User: The target is a bacterial Ead/Ea22-like family protein, possibly a single domain of it.

Target sequence: MSTQSNDLLTDEELLAIKMRSEQATPQPWKAYVEGRDFLGGDSFIQTGGEDIYLTPGASVADHDFIAHARQDIPRLIAEVERLRKML

Starting minibinder, 94 residues: SELEAKEKRLIAQYERTENAIPTVGIRYIEASKIFTAAIEEAVKKGDKEAEKKYRDLLAQADDWEPKSVQMYLNNLERLKKMIEAVRAEIAAAQ

Modelled complex:
């Protein structure tokens, strides 16, 4: 089991991920899928700011993944930081 | 400027949202016709499982139509407020 090595997510990489997450449109993000959640128009992701419209090729799973990532990534970062303090 | 670019994106989203409202009715009419025909066929066949399925789908469409319109109206109001805020920021930066 390696410690904070080059084979693992570095502190520099973790900080970059954290910064990108903090700069994105505020949470919460929620997928609204046409034909699942509402009728008419295009599917979109509602955010704490502007709505995000994906291209027509984006799937239901793409919408759900992208929307949930906005909440999931900060949670994962916090868990990684917590675990690293235990080493 | 970034503020002016943001205003343009918000206006485009407002127009997109506004144009989506009539599509709700079109989608509802299409779904209602399909489900009604499927119910009639299921009744003729005595297929109770199919009849229940399509009656449930029709009821769902009936419920979603006004909720989808209301969702879009709420989105328009939210976008209107964001546009007003950006325009105030642009004016203050002059």
């Amino acid at each position: 089991m390696s410690t904070q090595s080059n084979d693992l997510l570095t502190d520099e990489e973790l900080l970059a991920i954290k910064m990108r997450s903090e700069q994105a449109t505020p949470q919460p993000w929620k997928a609204y899928v046409e034909g699942r959640d509402f009728l008419g128009g295009d599917s979109f992701i509602q955010t704490g700011g502007e709505d995000i419209y994906l291209t027509p090729g984006a799937s239901v799973a793409d919408h759900d993944f992208i929307a949930h990532a906005r909440q999931d990534i900060p949670r994962l970062i916090a868990e990684v930081e917590r675990l690293r303090k235990m080493l | 400027s970034e503020l002016e670019a943001k205003e343009k994106r918000l206006i485009a989203q407002y127009e997109r949202t506004e144009n989506a409202i009539p599509t709700v009715g079109i989608r509802y009419i299409e779904a209602s016709k399909i489900f009604t025909a499927a119910i009639e066929e299921a009744v003729k066949k005595g297929d109770k499982e199919a009849e229940k399925k399509y009656r449930d789908l029709l009821a769902q469409a009936d419920d979603w139509e006004p909720k989808s319109v209301q969702m879009y109206l709420n989105n328009l109001e939210r976008l209107k407020k964001m546009i007003e805020a950006v325009r105030a920021e642009i004016a203050a930066a002059q």

What is the binding site like?

Advisor: Two binder helices meet the target's strand residues Tyr32, Phe44 and Gln46 and the nearby loops. These offer hydrophobic Phe38, Leu39 and Tyr53, accessible backbone at Gly40, Gly41 and Gly49, and acidic Asp42, Glu50 and Asp51. All structures and binding effects here are computed predictions, not measurements.

User: In the first round, is the p.Arg27His + p.Asn75Phe variant going to bind the target worse?

Advisor: Yes, far worse, by prediction. Binder Arg27 in helix 1 forms a salt bridge with target Glu34, which the shorter, mostly neutral histidine probably cannot keep. Binder Asn75 in helix 2 only grazes the target. The variant has no reliable modeled placement, and neither replacement can be blamed alone.

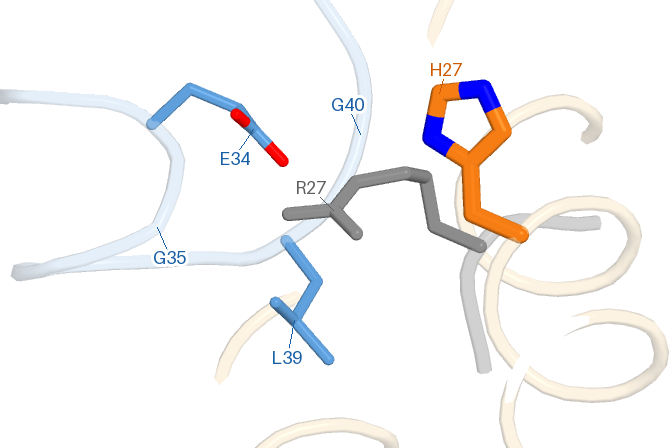
Binder p.Arg27His near target Glu34, Leu39 and Gly40, with the old side chain gray, the new one orange and target residues blue. Here and below, any dashes link polar atoms that lie close in one sampled model; the description keeps to bonds found in a majority of the models.

User: Could p.Thr23Ile cost the binder some of its grip?

Advisor: Yes, the predicted grip loosens. Binder Thr23 in helix 1 hydrogen-bonds to the backbone of target Gly41. Isoleucine lacks the hydroxyl, a plausible cause, though the new arrangement is uncertain.

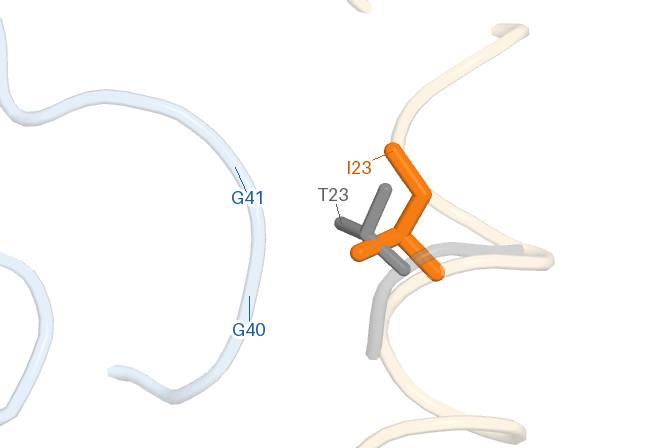
Binder p.Thr23Ile beside target Gly40 and Gly41.

User: Might the p.Arg16Phe variant be expected to bind more poorly?

Advisor: Yes, poorer binding is expected. Binder Arg16 in helix 1 pairs with target Asp42 and rests against target Tyr53. Phenylalanine cannot supply that charge, which may explain the loss; its own contacts are unresolved.

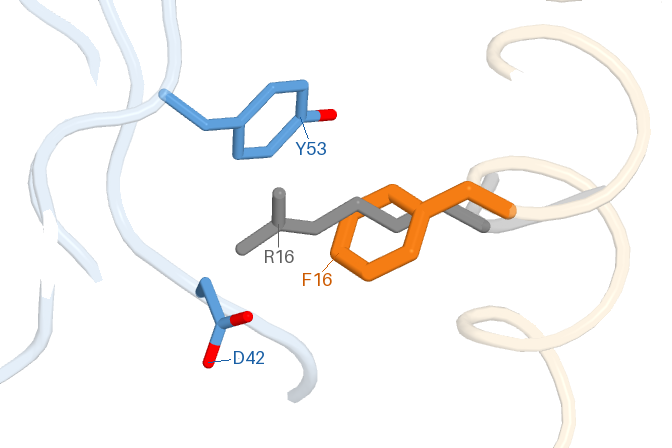
Binder p.Arg16Phe with target Asp42 and Tyr53.

User: Choose one label for p.Arg16Lys: beneficial, detrimental, or neutral.

Advisor: Neutral, as modeled. Lysine keeps both the salt bridge to target Asp42 and the contact with target Tyr53, suggesting that either long, positive side chain serves. The starting design remains the current lead.

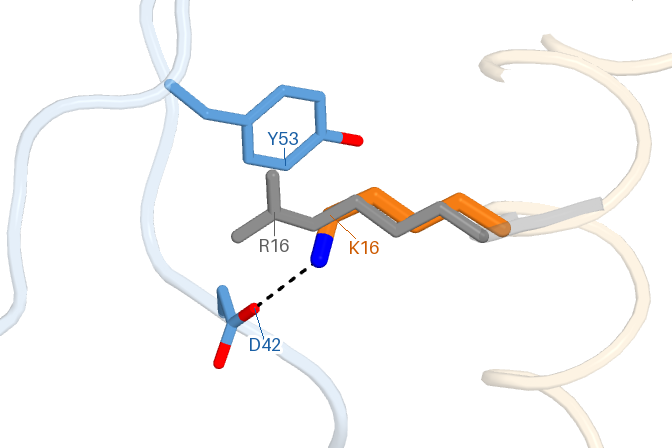
Binder p.Arg16Lys with target Asp42 and Tyr53.

User: Is p.Arg27Phe + p.Ser68Phe worth pursuing for binding?

Advisor: No, predicted binding is far worse. The charge facing target Glu34 disappears, as does the helix 2 serine that hydrogen-bonds to the backbone of target Leu39. A bulky ring might also crowd that loop, but no dependable structure shows this.

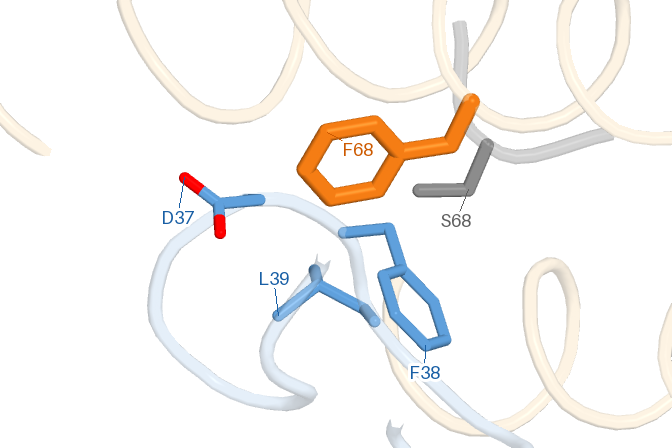
Binder p.Ser68Phe near target Asp37, Phe38 and Leu39.

User: Is p.Arg9Asn + p.Tyr72Asn going to bind worse?

Advisor: Yes, much worse in the prediction. Binder Arg9 in helix 1 pairs with target Glu50, while binder Tyr72 in helix 2 lies against target Phe38 and Gly40, hydrogen-bonding to the latter's backbone. Short, neutral asparagine probably fills neither role, although the variant's placement is unclear.

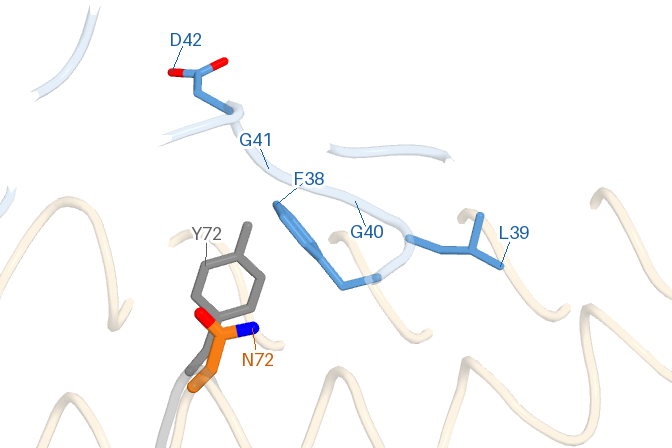
Binder p.Tyr72Asn along the target loop from Phe38 to Asp42.

User: Could p.Arg9Met + p.Thr23Trp cost some grip?

Advisor: Yes, the computed grip loosens greatly. The pair removes the charge facing target Glu50 and the hydroxyl bonded to target Gly41. Tryptophan may also be too large so near the backbone, though there is no trustworthy complex to check.

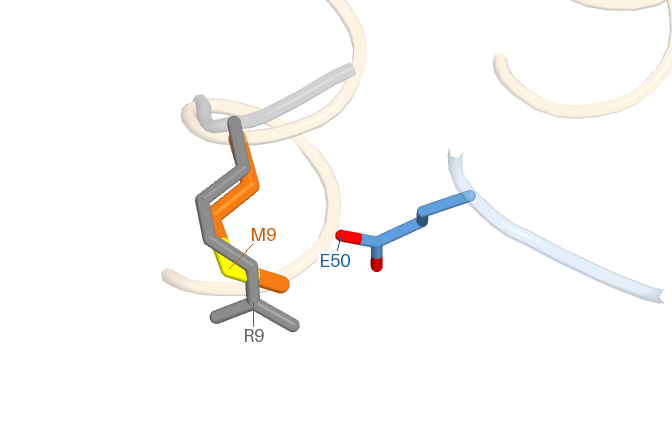
Binder p.Arg9Met near target Glu50, with the variant overlaid on the earlier design's pose.

User: Might p.Asn75Lys be expected to bind more poorly?

Advisor: No; it should bind better, by prediction. The asparagine only brushes target Phe44, Gln46 and Asp51. Lysine lies against target Phe44, forms a salt bridge with Asp51 and hydrogen-bonds to Tyr53, apparently using both its hydrocarbon stem and its charged tip. This variant becomes the current lead.

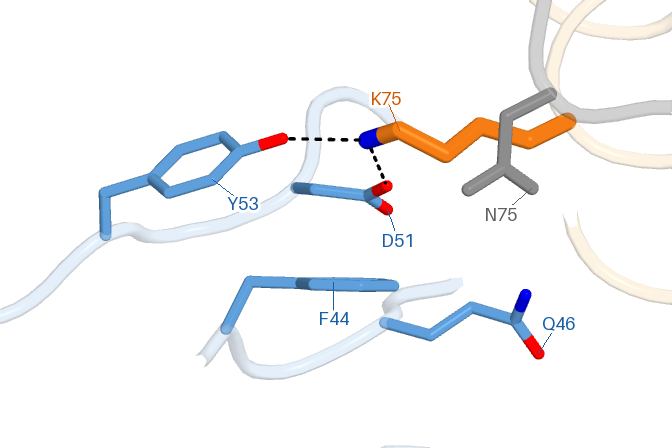
Binder p.Asn75Lys among target Phe44, Gln46, Asp51 and Tyr53.

User: Choose a label for p.Arg9Met alone on that lead: beneficial, detrimental, or neutral.

Advisor: Detrimental, as computed. The salt bridge to target Glu50 dwindles to a glancing touch, and binder Lys75 loses its packing against target Phe44. This single replacement suggests that the charge at binder position 9 matters.

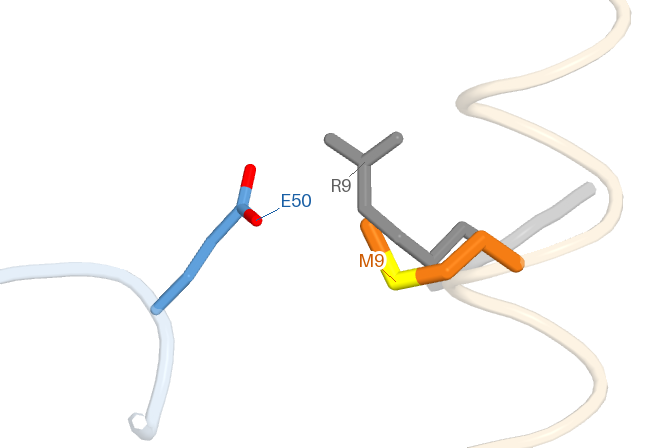
Binder p.Arg9Met beside target Glu50.

User: Is p.Glu65Asp + p.Met82His worth pursuing?

Advisor: No, it is predicted to bind far worse. In helix 2, binder Glu65 has no consistent target contact, while binder Met82 covers target Gly49. Histidine may fit there less well than flexible methionine, but the new geometry is uncertain and the two effects cannot be separated.

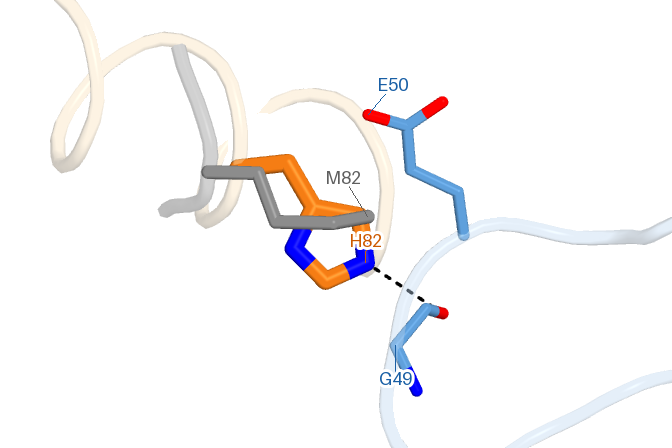
Binder p.Met82His near target Gly49 and Glu50.

User: Is p.Arg27Lys + p.Trp64Met going to bind worse?

Advisor: No, better, according to the prediction. Binder Lys27 retains the salt bridge to target Glu34 and adds a hydrogen bond to the backbone of target Leu39. In helix 2, the current lead's Trp64 merely skims target Asp37, whereas methionine settles against target Asp37 and Phe38, perhaps through its flexibility. Either replacement could be responsible, and both carry forward.

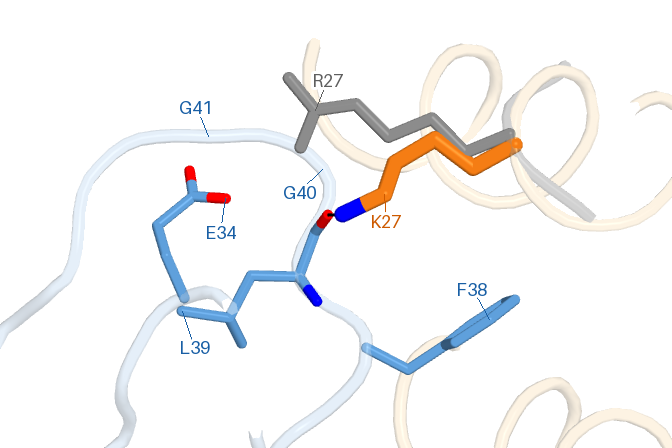
Binder p.Arg27Lys with target Glu34, Phe38 and Leu39.

User: Could p.Ala20His cost some grip?

Advisor: No, the modeled grip stays about as before. This helix 1 position trades contact with target Gly40 for Gly41, seemingly an even exchange. The current lead keeps alanine.

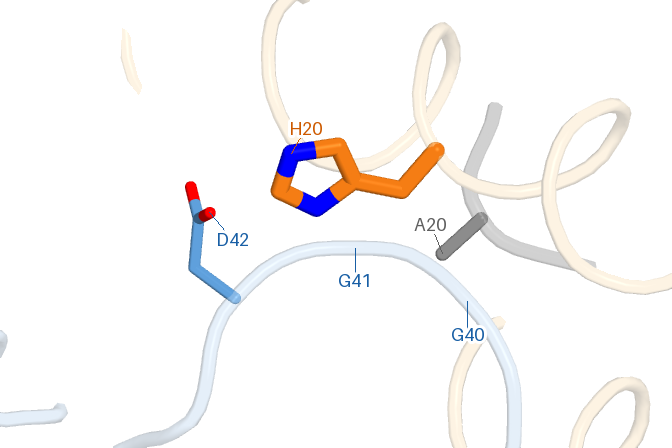
Binder p.Ala20His beside target Gly40, Gly41 and Asp42.

User: Might p.Ala61Val + p.Met64Glu bind more poorly?

Advisor: Yes, poorer binding is expected. Binder position 61 in helix 2 loses its faint touch on target Phe38. Glutamate gives up methionine's packing against target Asp37 and Phe38, and its charge may be unwelcome beside the aspartate. New contacts from binder Gln13 to target Tyr53 and binder Val24 to target Gly40 apparently do not compensate.

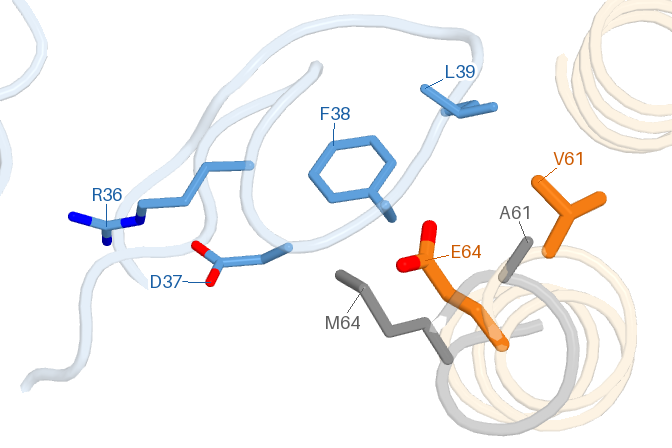
Binder p.Ala61Val + p.Met64Glu near target Arg36, Asp37, Phe38 and Leu39.

User: Label p.Pro22Val + p.Met82Gln: beneficial, detrimental, or neutral.

Advisor: Strongly detrimental, by prediction. Neither residue at binder position 22 in helix 1 steadily contacts the target. Glutamine swaps methionine's packing on target Gly49 for a backbone hydrogen bond, and binder Arg78 gains contact with target Gln46. These contacts do not explain so large a loss.

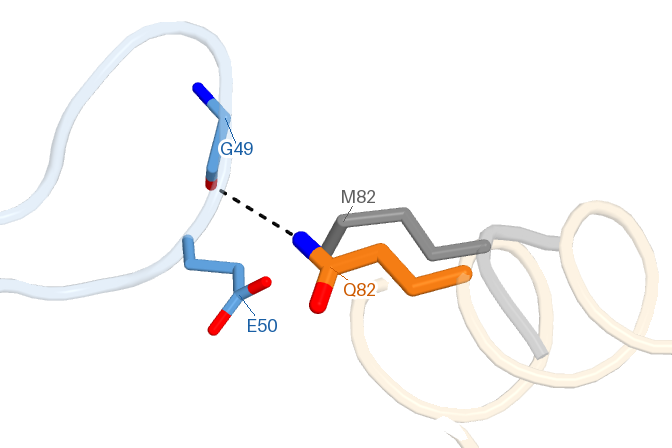
Binder p.Met82Gln near target Gly49 and Glu50.

User: Is p.Gln13Asp + p.Met71Leu worth pursuing?

Advisor: Yes, it is predicted to bind better. Binder position 13 in helix 1 exchanges a hydrogen bond to target Glu50 for packing and a hydrogen bond with target Tyr53, despite the like charge of target Asp51 nearby. In helix 2, leucine keeps methionine's contacts with target Tyr32 and Phe44, and binder Arg78 gains contact with target Gln46. The credit cannot be divided, and both replacements join the current lead.

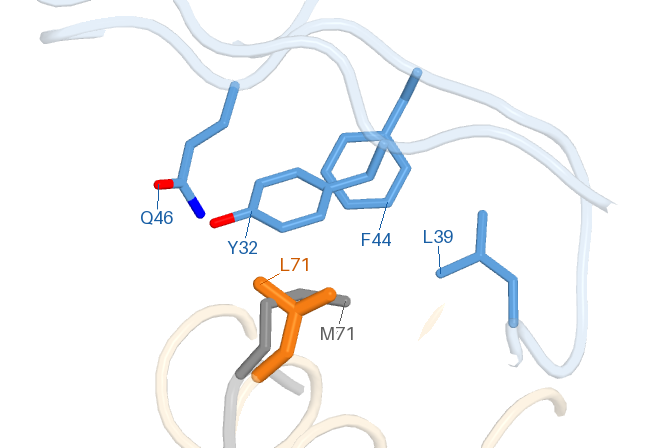
Binder p.Met71Leu among target Tyr32, Leu39, Phe44 and Gln46.

User: Is p.Glu49Lys going to bind worse?

Advisor: No, about equally, as modeled. This helix 2 position makes no lasting target contact with either charge, which probably explains the indifference. The current lead is unchanged.

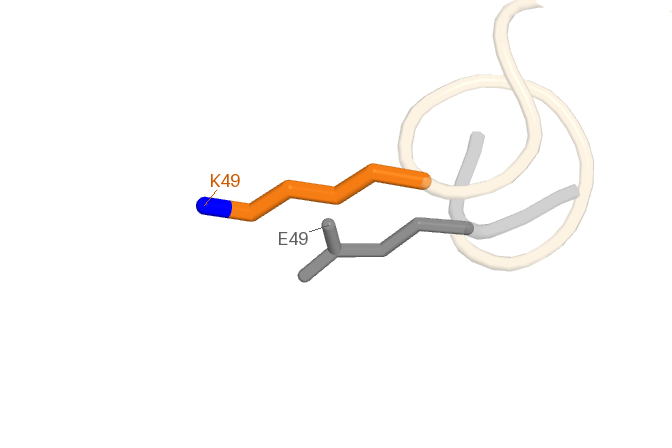
Binder p.Glu49Lys, with no target residue close enough to draw.

User: Could p.Asp13Tyr + p.Met82Tyr cost some grip?

Advisor: Yes, the predicted grip loosens. Binder Tyr13 loses the aspartate's hold on target Tyr53. Binder Tyr82 contacts target Gly49 and Glu50 and hydrogen-bonds to the glycine's backbone, but binder Ser68 and Arg78 lose their packing against target Phe38 and Gln46, respectively. The losses seem to outweigh the local gain, and neither replacement is kept.

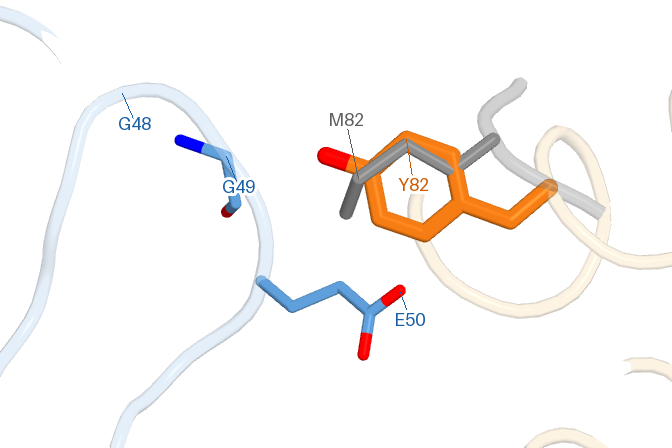
Binder p.Met82Tyr beside target Gly48, Gly49 and Glu50.

User: Which design comes out best overall?

Advisor: The one carrying p.Gln13Asp + p.Arg27Lys + p.Trp64Met + p.Met71Leu + p.Asn75Lys. It is predicted to bind far better than the start, with a confidently modeled interface.

Final sequence: SELEAKEKRLIADYERTENAIPTVGIKYIEASKIFTAAIEEAVKKGDKEAEKKYRDLLAQADDMEPKSVQLYLNKLERLKKMIEAVRAEIAAAQ

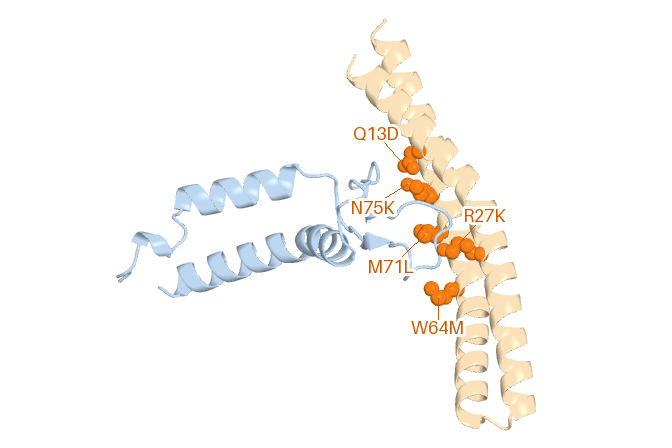
The whole final complex, with the target pale blue, the binder pale orange and side chains that differ from the start as orange spheres.

User: What does this target want from a binder?

Advisor: The predictions favor long, positive side chains facing its acidic patch: binder Arg9 at target Glu50, and binder Lys75 and Arg78 at target Asp51. Lys75 is the only gain traced to a single replacement. Binder position 16 accepts arginine or lysine, though in the final model it retains only its contact with target Tyr53.

Along the target loop from Phe38 to Gly41, they favor backbone hydrogen bonds from binder Lys27, Ser68 and Tyr72, with small, polar Thr23 alongside. Hydrophobic packing comes from binder Val24, Tyr28 and Met64 around target Phe38, binder Leu71 against target Tyr32 and Phe44, and binder Met82 over target Gly49. Binder Asp13 supplies a short hydrogen-bonding partner for target Tyr53.

They disfavor hydrophobic substitutes at binder positions 9, 16 and 23. More tentatively, because these replacements come in pairs, they argue against rings at binder positions 13, 27, 68 and 75, an acid at 64, asparagine at 72, and giving up Met82, even for an extra hydrogen bond.